Side-chain swaps in an antibody Fv designed against FlgC

The target was the bacterial flagellar basal-body rod protein FlgC: MSMIKGFGILSSGMSAQRARLDLVGSNLANANTTRTQEGGPYQRRVAVFEAQGADDEPAGVSLSEVRLDQNPGPMVYDPSHPDADADGMVHMPNVNVVEEMVDMMTAARSFEANTQAFQTLRDMVAQAINIGR

The starting Fv, numbered sequentially along each chain, was: VH: EVQLVQSGPELKKPGASVKVSCKASGYDFTESLLNWVRQAPGQGLEWMGWILVGLSKPTYADDFKGRFVFSLDTSVSTAYLQISSLKAEDTAVYYCERMFGPYNWGQGTLVTVSS VL: DIQVTQSPSSLSASVGDRVTITCITSTDFVFILNWYQQKPGKVPKLLISGVSNLQPGVPSRFSGSGSGTDFTLTISSLQPEDVATYYCLQWLVFGSTFGQGTKVEIK

Backbone model:
Amino acid sequence: MSMIKGFGILSSGMSAQRARLDLVGSNLANANTTRTQEGGPYQRRVAVFEAQGADDEPAGVSLSEVRLDQNPGPMVYDPSHPDADADGMVHMPNVNVVEEMVDMMTAARSFEANTQAFQTLRDMVAQAINIGR
Amino acid sequence: EVQLVQSGPELKKPGASVKVSCKASGYDFTESLLNWVRQAPGQGLEWMGWILVGLSKPTYADDFKGRFVFSLDTSVSTAYLQISSLKAEDTAVYYCERMFGPYNWGQGTLVTVSS
Amino acid sequence: DIQVTQSPSSLSASVGDRVTITCITSTDFVFILNWYQQKPGKVPKLLISGVSNLQPGVPSRFSGSGSGTDFTLTISSLQPEDVATYYCLQWLVFGSTFGQGTKVEIK
Repeated sequence: MSMIKGFGILSSGMSAQRARLDLVGSNLANANTTRTQEGGPYQRRVAVFEAQGADDEPAGVSLSEVRLDQNPGPMVYDPSHPDADADGMVHMPNVNVVEEMVDMMTAARSFEANTQAFQTLRDMVAQAINIGR
Repeated sequence: EVQLVQSGPELKKPGASVKVSCKASGYDFTESLLNWVRQAPGQGLEWMGWILVGLSKPTYADDFKGRFVFSLDTSVSTAYLQISSLKAEDTAVYYCERMFGPYNWGQGTLVTVSS
Repeated sequence: DIQVTQSPSSLSASVGDRVTITCITSTDFVFILNWYQQKPGKVPKLLISGVSNLQPGVPSRFSGSGSGTDFTLTISSLQPEDVATYYCLQWLVFGSTFGQGTKVEIK
């Protein structure tokens, strides 16, 4: 694998994990959003990634879509809530805090590891250039 | 409907220990993250750390690693903050906060440390 | 270490004025930026989650914006009941940091 190709694969992995982190962060920040501009509670976002390049010549990974999780969220009895229905129930986002936190911690660890690998490869290339002078 | 009820005020001498409780109701306790926040008299809010209840996993701010311990009793939906070797500078109101989902604050627990 | 710089530390304004409070983070890896209000003698209250998500029951004169390292809470028309100290909270996966607070008063 060439050093230039190695940078491409690592860079796309860092971008993918950053995109995953941003969506998980948005899900967590909206775990209490009972009414969106589209109406109804916030729906959990799921990032879908696809591998780029050929099977025998990988070139990285890219974000192919952001999908909405269609599963219903929990209902909470709060008749004084502005978004309560006729039965006094508030329809909450379908965001499970523990699951999102686990996903976020996993993605953050992967992002940190990719960042360290990228810095190491950059340093190796810089050293090689200096030696060749 | 979500409620966090904290234990009452404490008056302690330096060197003693205190355990502040935070009892949750109105939601699934195990699907939450609880912050512990300190506010010394006349001062701003200071994040002490959190506990991810479902995993019983605490995370502490750097200044609160050591004498401060977060724990749980999920059978009674209660989180605890234990402070050992109390110092005068520990005098503050201590809050628990549910973060994410329906946010809510406990009413605060005043801990006073004086000789 | 992760730092949050909140400005100004205090301000006085007239009823009806537009008020702006700023938080500058030390990193652009901020995952969640929240704004809290604490009225004198009261417990803190969440106003805005995730930069701009206004919480239920919070008046629409409050708004949040920002990206990267620069974040802003705006009160479009200050009211007497908005006298409080306002805090931003920078939340990262591995920890959180409050800004030092901004005390808002009426002239």

All structures and outcomes here were predicted by a model, and none was verified by measurement.

The first variant was H:p.Leu33Ser + H:p.Gly54Pro (H: and L: mark the binder's heavy and light chains; target residues have no prefix). H:Leu33 in CDR-H1 had rested on Met101, in a target helix, while H:Gly54 in CDR-H2 had no consistent partner. Binding-wise, the variant was predicted to be severely impaired. It could not be placed reliably on FlgC, so its contacts were unknown. Serine may have removed hydrophobic cover from Met101, or proline may have distorted CDR-H2. The starting design remained the parent sequence.

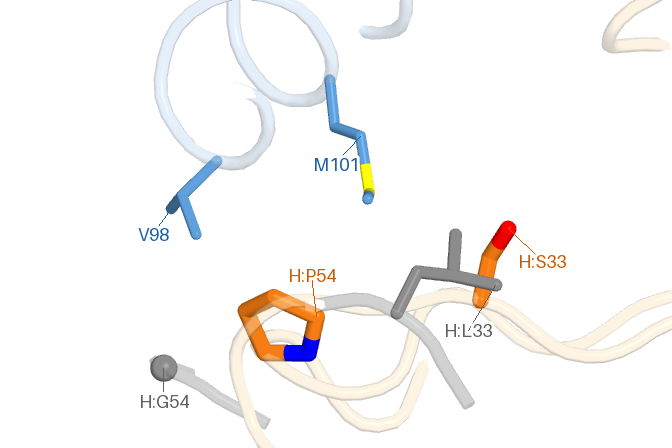
H:p.Leu33Ser + H:p.Gly54Pro near Val98 and Met101, with old side chains gray, new ones orange and target residues blue. Only one of the repeated predictions is pictured each time, with dashes for its possible hydrogen bonds; the text follows the consensus of the predictions, so the two can differ.

Next came H:p.Glu31Arg + L:p.Phe31Ile. H:Glu31 had hydrogen-bonded to Asn96 in a target loop, and L:Phe31 in CDR-L1 had leaned against Leu21. With both swaps in place, predicted binding was about the same, and neither was kept. H:Arg31 only grazed Pro74 and Val95 through Val97, while L:Ile31 touched Leu21 and Met104. The heavy chain gained packing at Val98 and Asn32, but CDR-L2 let go of Asn32 and His81, so gains and losses may have cancelled.

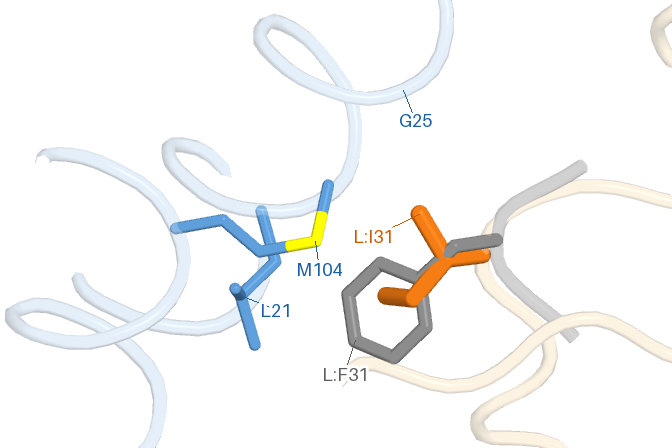
L:p.Phe31Ile beside Leu21, Gly25 and Met104.

H:p.Leu33Ile + H:p.Phe100Arg changed the leucine on Met101 and the CDR-H3 phenylalanine that lay against Leu28 and Val97. When the pair was applied, modelled binding weakened sharply, and the parent sequence stayed. No dependable pose emerged. A charged arginine would plausibly fit poorly between two aliphatic side chains, although the isoleucine could have contributed.

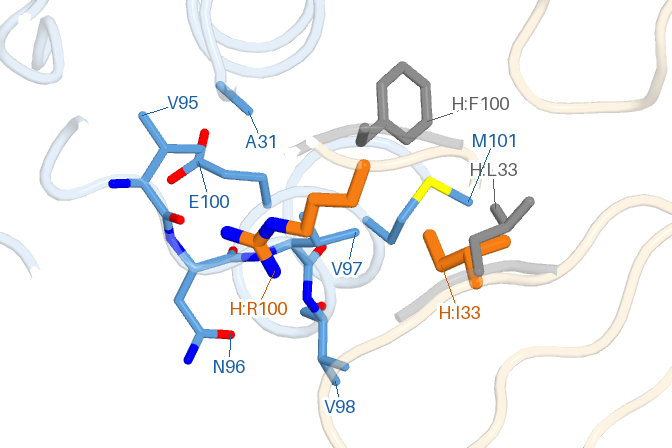
H:p.Leu33Ile + H:p.Phe100Arg laid onto the parent sequence's pose, with nearby residues including Ala31, Val97 and Met101.

In H:p.Thr30Pro + H:p.Leu33Tyr, both within CDR-H1, the outgoing threonine had brushed Val98 and the leucine had covered Met101. Carrying these swaps, the binder was expected to attach about as firmly, and they were not adopted. H:Pro30 still skimmed Val98, and H:Tyr33 kept the Met101 contact, joined by H:Trp50. Aromatic rings often sit well against methionine, which may explain the tolerance.

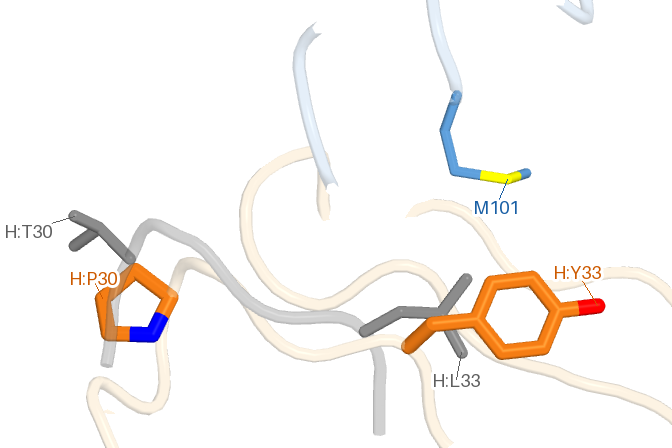
H:p.Thr30Pro + H:p.Leu33Tyr shown with Met101.

L:p.Asp28Tyr + L:p.Phe31Leu altered CDR-L1, where L:Asp28 had made a backbone hydrogen bond to Arg18 and L:Phe31 had touched Leu21. Computed engagement of the target persisted essentially unchanged, as did the parent sequence. L:Tyr28 hardly reached Arg18, and L:Leu31 settled on Met104. H:Trp50 picked up Met101 and H:Leu52 picked up Val98, while L:Phe94 left Ala108, which looked like an even trade.

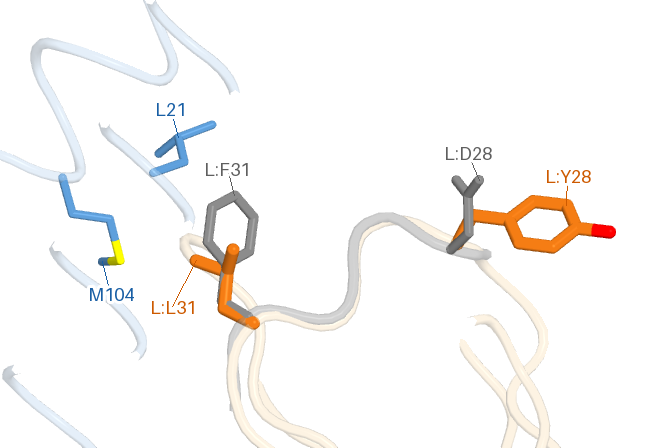
L:p.Asp28Tyr + L:p.Phe31Leu shown with Leu21 and Met104.

H:p.Leu33Phe + L:p.Phe94Val replaced the leucine over Met101 and the CDR-L3 ring that rested on Ala108. In the model, this appeared to impair binding, and the pair was dropped. The bound arrangement was too uncertain to read contacts from. Since tyrosine had been tolerated in place of H:Leu33, shrinking L:Phe94 was a reasonable suspect, but neither swap was tested alone.

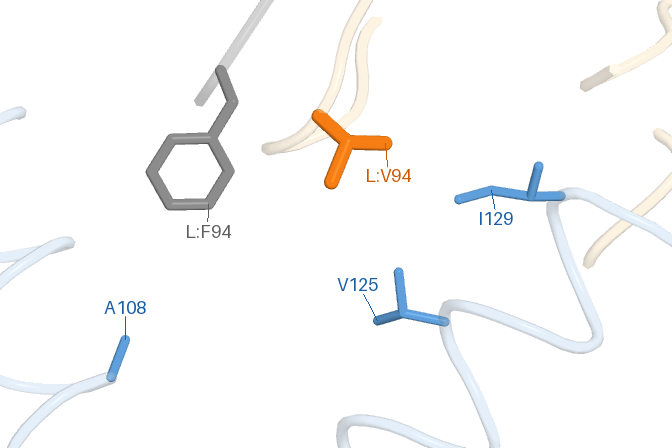
L:p.Phe94Val with Ala108, Val125 and Ile129.

The next variant was H:p.Leu52Tyr + L:p.Phe29Val. H:Leu52 in CDR-H2 had pressed on Met101, and L:Phe29 in CDR-L1 on Arg18 and Phe111. As for binding, this variant was predicted to be impaired, and it was set aside. The model found no convincing placement for it. Tyrosine might have crowded the Met101 helix, or valine might have been too short to replace the ring along Arg18.

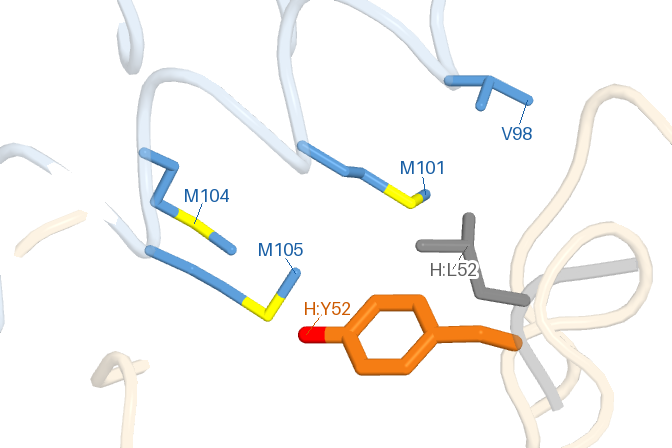
H:p.Leu52Tyr with Val98, Met101, Met104 and Met105.

L:p.Val30Lys + L:p.Ile32Thr also fell in CDR-L1. L:Val30 had lacked a regular partner, and L:Ile32 had sat against Leu28. With these swaps in place, the modelled binder plausibly bound better, and it became the parent sequence. L:Lys30 lay against Asp22, and L:Asp28 formed a salt bridge with Arg18. L:Thr32 made no lasting contact, L:Phe31 moved from Leu21 to Ser26, L:Phe29 left Phe111, and L:Trp91 left Met101. Better charge matching along this helix may have outweighed the lost packing, though the credit belonged to the pair.

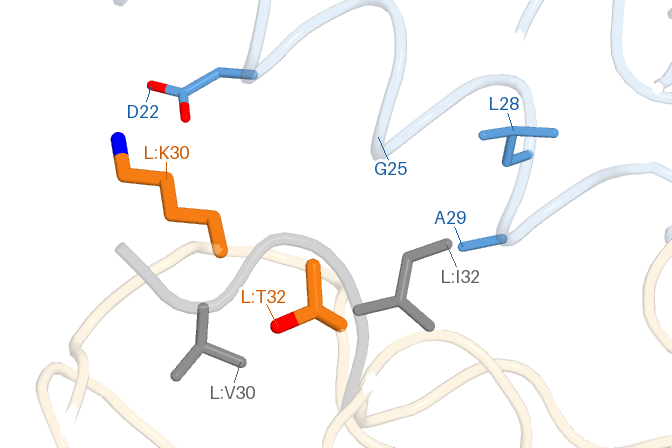
L:p.Val30Lys + L:p.Ile32Thr beside Asp22, Gly25, Leu28 and Ala29.

On that background, H:p.Phe100Gln + L:p.Asp28Tyr replaced the ring on Leu28 and Val97 and the aspartate paired with Arg18. Once these were applied, the hold on the target was predicted to weaken greatly, so neither was retained. There was no trustworthy pose to inspect. Tyrosine could not form the salt bridge, and glutamine, like arginine earlier, presumably offered too polar a surface for that hydrophobic patch.

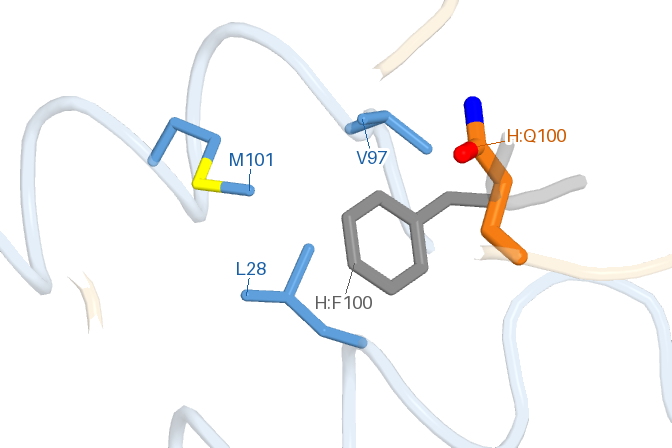
H:p.Phe100Gln with Leu28, Val97 and Met101.

H:p.Ser32Leu + H:p.Leu33Ser exchanged two CDR-H1 neighbours, of which the serine had just reached Val98 and the leucine had contacted Met101. Carrying the exchange, the binder was expected to attach far less firmly, and it was discarded. Neither new residue held a stable contact, although H:Leu52 gained Met105. A leucine one position earlier apparently could not stand in for the one on Met101.

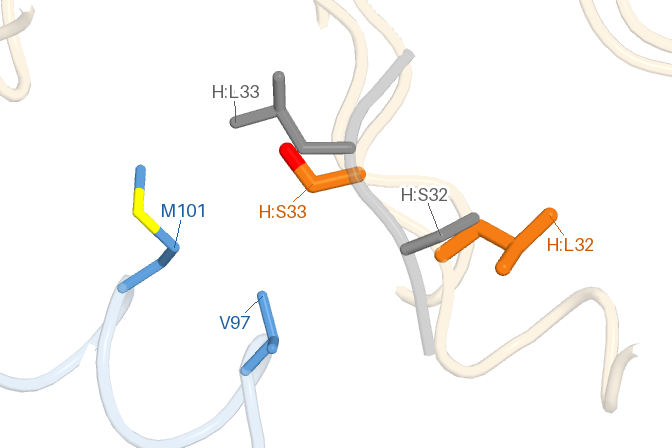
H:p.Ser32Leu + H:p.Leu33Ser near Val97 and Met101.

Then came H:p.Glu31Ile + L:p.Asp28Gly. In this parent sequence, H:Glu31 only skirted Asn96, Val97 and Val98, while L:Asp28 held its salt bridge to Arg18. Predicted engagement waned, and the swaps were left behind. H:Ile31 made glancing contact with the two valines, and L:Gly28 had only a backbone hydrogen bond to Arg18. H:Lys57 also came close to the similarly charged Arg109, so poorer electrostatics were a likely cause.

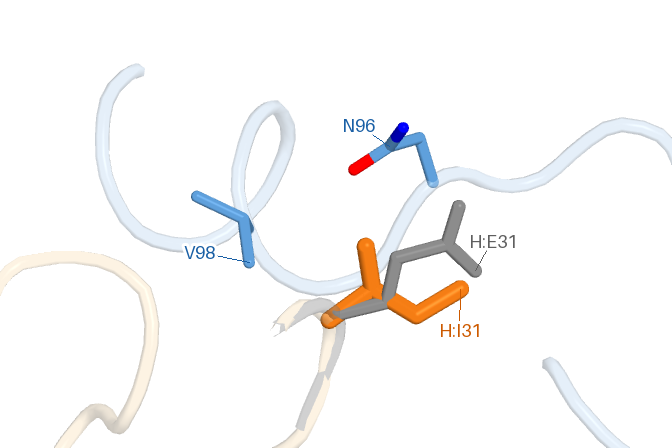
H:p.Glu31Ile beside Asn96 and Val98.

H:p.Glu31Arg + L:p.Val51Ala changed that same loosely placed glutamate, plus a CDR-L2 valine with no persistent target contact. The pair appeared to improve computed binding and was carried into the parent sequence. H:Arg31 packed against Pro74, H:Glu1 met Tyr77, and H:Val2 and H:Tyr27 met Val76. L:Ala51 had no steady partner either, and L:Phe31 lost Ser26. Extending the interface onto this target strand probably helped. Arginine had brought no net gain alongside L:p.Phe31Ile, however, so the benefit may have depended on the alanine or the revised CDR-L1.

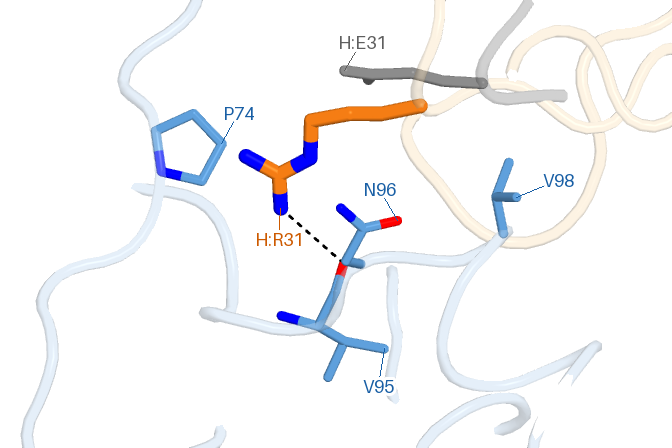
H:p.Glu31Arg with Pro74, Val95, Asn96 and Val98.

In H:p.Lys57Glu + H:p.Pro102Ile, the CDR-H2 lysine had lain along Met105 and the CDR-H3 proline against Met92, in a target loop. Binding-wise, the variant was modelled as impaired, and it was not kept. H:Ile102 still reached Met92, but H:Glu57 lost Met105. The Val76 and Tyr77 contacts vanished, while L:Phe31 regained Ser26. Glutamate may have lacked lysine's aliphatic reach, or removing proline may have loosened CDR-H3.

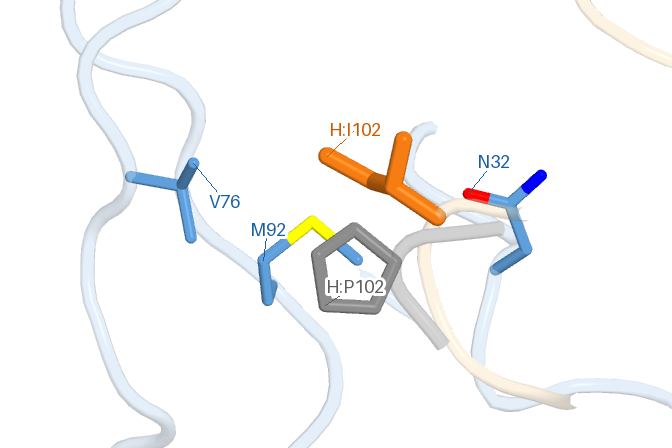
H:p.Pro102Ile with Asn32, Val76 and Met92.

H:p.Arg31Val + H:p.Ser32Phe replaced the arginine on Pro74 and the serine at the edge of Val98. With these in place, the binder was predicted to bind much worse, and the parent sequence stood. Both new side chains merely brushed Val97 and Val98. H:Pro102 gained Asn32 and L:Phe31 gained Ser26, but that apparently did not make up for losing the arginine's Pro74 contact and the packing on Val76 and Tyr77.

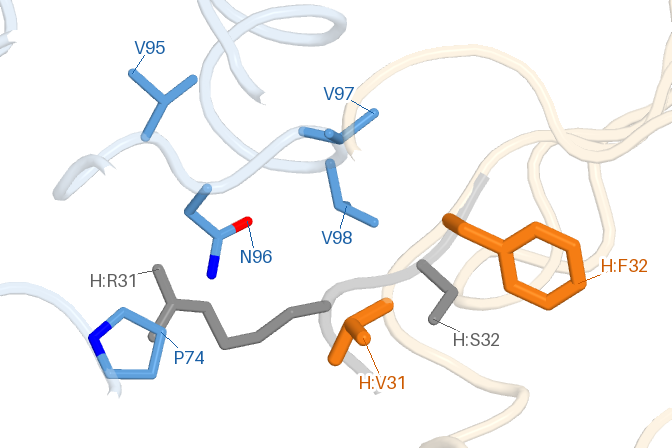
H:p.Arg31Val + H:p.Ser32Phe with Pro74 and Val95 through Val98.

H:p.Ser32Ala + H:p.Leu55Gln involved two residues facing Val98, which the serine had touched lightly and the CDR-H2 leucine more fully. When both were applied, predicted binding stayed about level, and neither was taken forward. H:Ala32 behaved like the serine, and H:Gln55 just reached Val102. H:Tyr27 left Val76, and H:Phe100 lost a backbone-to-backbone hydrogen bond with Asn32. The contacts did not explain why these losses cost so little.

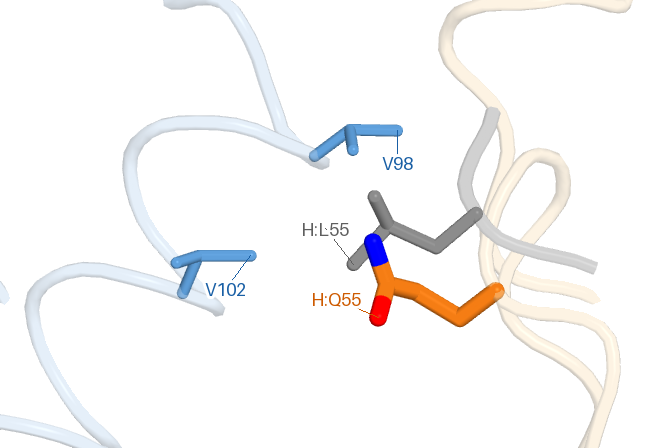
H:p.Leu55Gln beside Val98 and Val102.

H:p.Arg31Leu + L:p.Pro56His changed the arginine on Pro74 and a CDR-L2 proline nestled against His81 and Pro82. Carrying this pair, the binder was expected to attach much less firmly, and it was rejected. H:Leu31 turned to Val98, L:His56 kept only Pro82, and L:Phe31 picked up Ser26. The Val76 and Tyr77 contacts disappeared again, suggesting that shorter hydrophobic residues could not support the arrangement seen with arginine, although the histidine may have shared the blame.

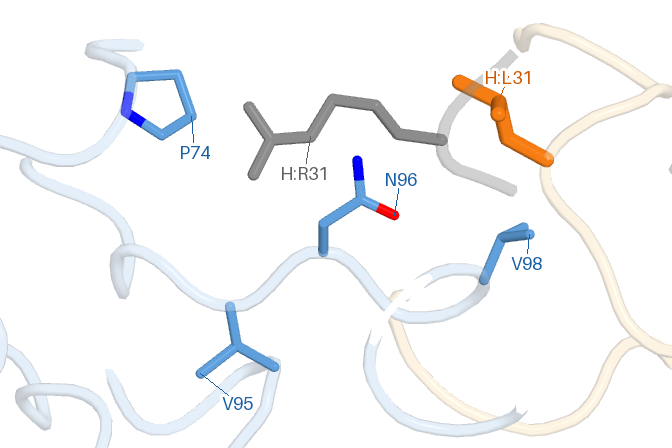
H:p.Arg31Leu with Pro74, Val95, Asn96 and Val98.

The best design overall carried L:p.Val30Lys + L:p.Ile32Thr + H:p.Glu31Arg + L:p.Val51Ala. It was predicted to bind far better than the start, with moderate confidence in its modelled interface. Its sequence was: VH: EVQLVQSGPELKKPGASVKVSCKASGYDFTRSLLNWVRQAPGQGLEWMGWILVGLSKPTYADDFKGRFVFSLDTSVSTAYLQISSLKAEDTAVYYCERMFGPYNWGQGTLVTVSS VL: DIQVTQSPSSLSASVGDRVTITCITSTDFKFTLNWYQQKPGKVPKLLISGASNLQPGVPSRFSGSGSGTDFTLTISSLQPEDVATYYCLQWLVFGSTFGQGTKVEIK

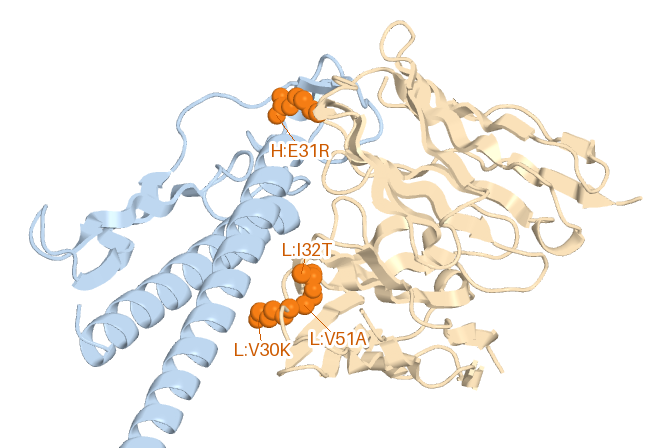
The whole final complex, with the target pale blue, the binder pale orange and the side chains that differ from the start as orange spheres.

The predictions favored a hydrophobic center over FlgC's helices. H:Leu33, H:Trp50 and H:Leu52 gathered on Met101, H:Phe100 covered Leu28 and Val97, and L:Trp91 and L:Val93 together spanned Leu28, Met101, Met104 and Met105. Around them, H:Lys57 lay on Met105, H:Pro102 on Met92, L:Pro56 on His81 and Pro82, and L:Phe29 and L:Phe31 along the Arg18 helix. Hydrogen bonds tied CDR-H3 and L:Gln55 to Asn32, and L:Ser49 to the backbone of Ala29.

At the edges, the predictions favored long, charged H:Arg31 together with small L:Ala51, a pairing that brought the heavy chain onto Pro74, Val76 and Tyr77. They also favored a more polar CDR-L1 near Arg18 and Asp22, with L:Asp28, L:Lys30 and L:Thr32, although the salt bridge and lysine contact were not evident in the final model. The changes to avoid, each seen only alongside another swap, were serine for H:Leu33, polar or charged replacements for H:Phe100, and valine or leucine for H:Arg31.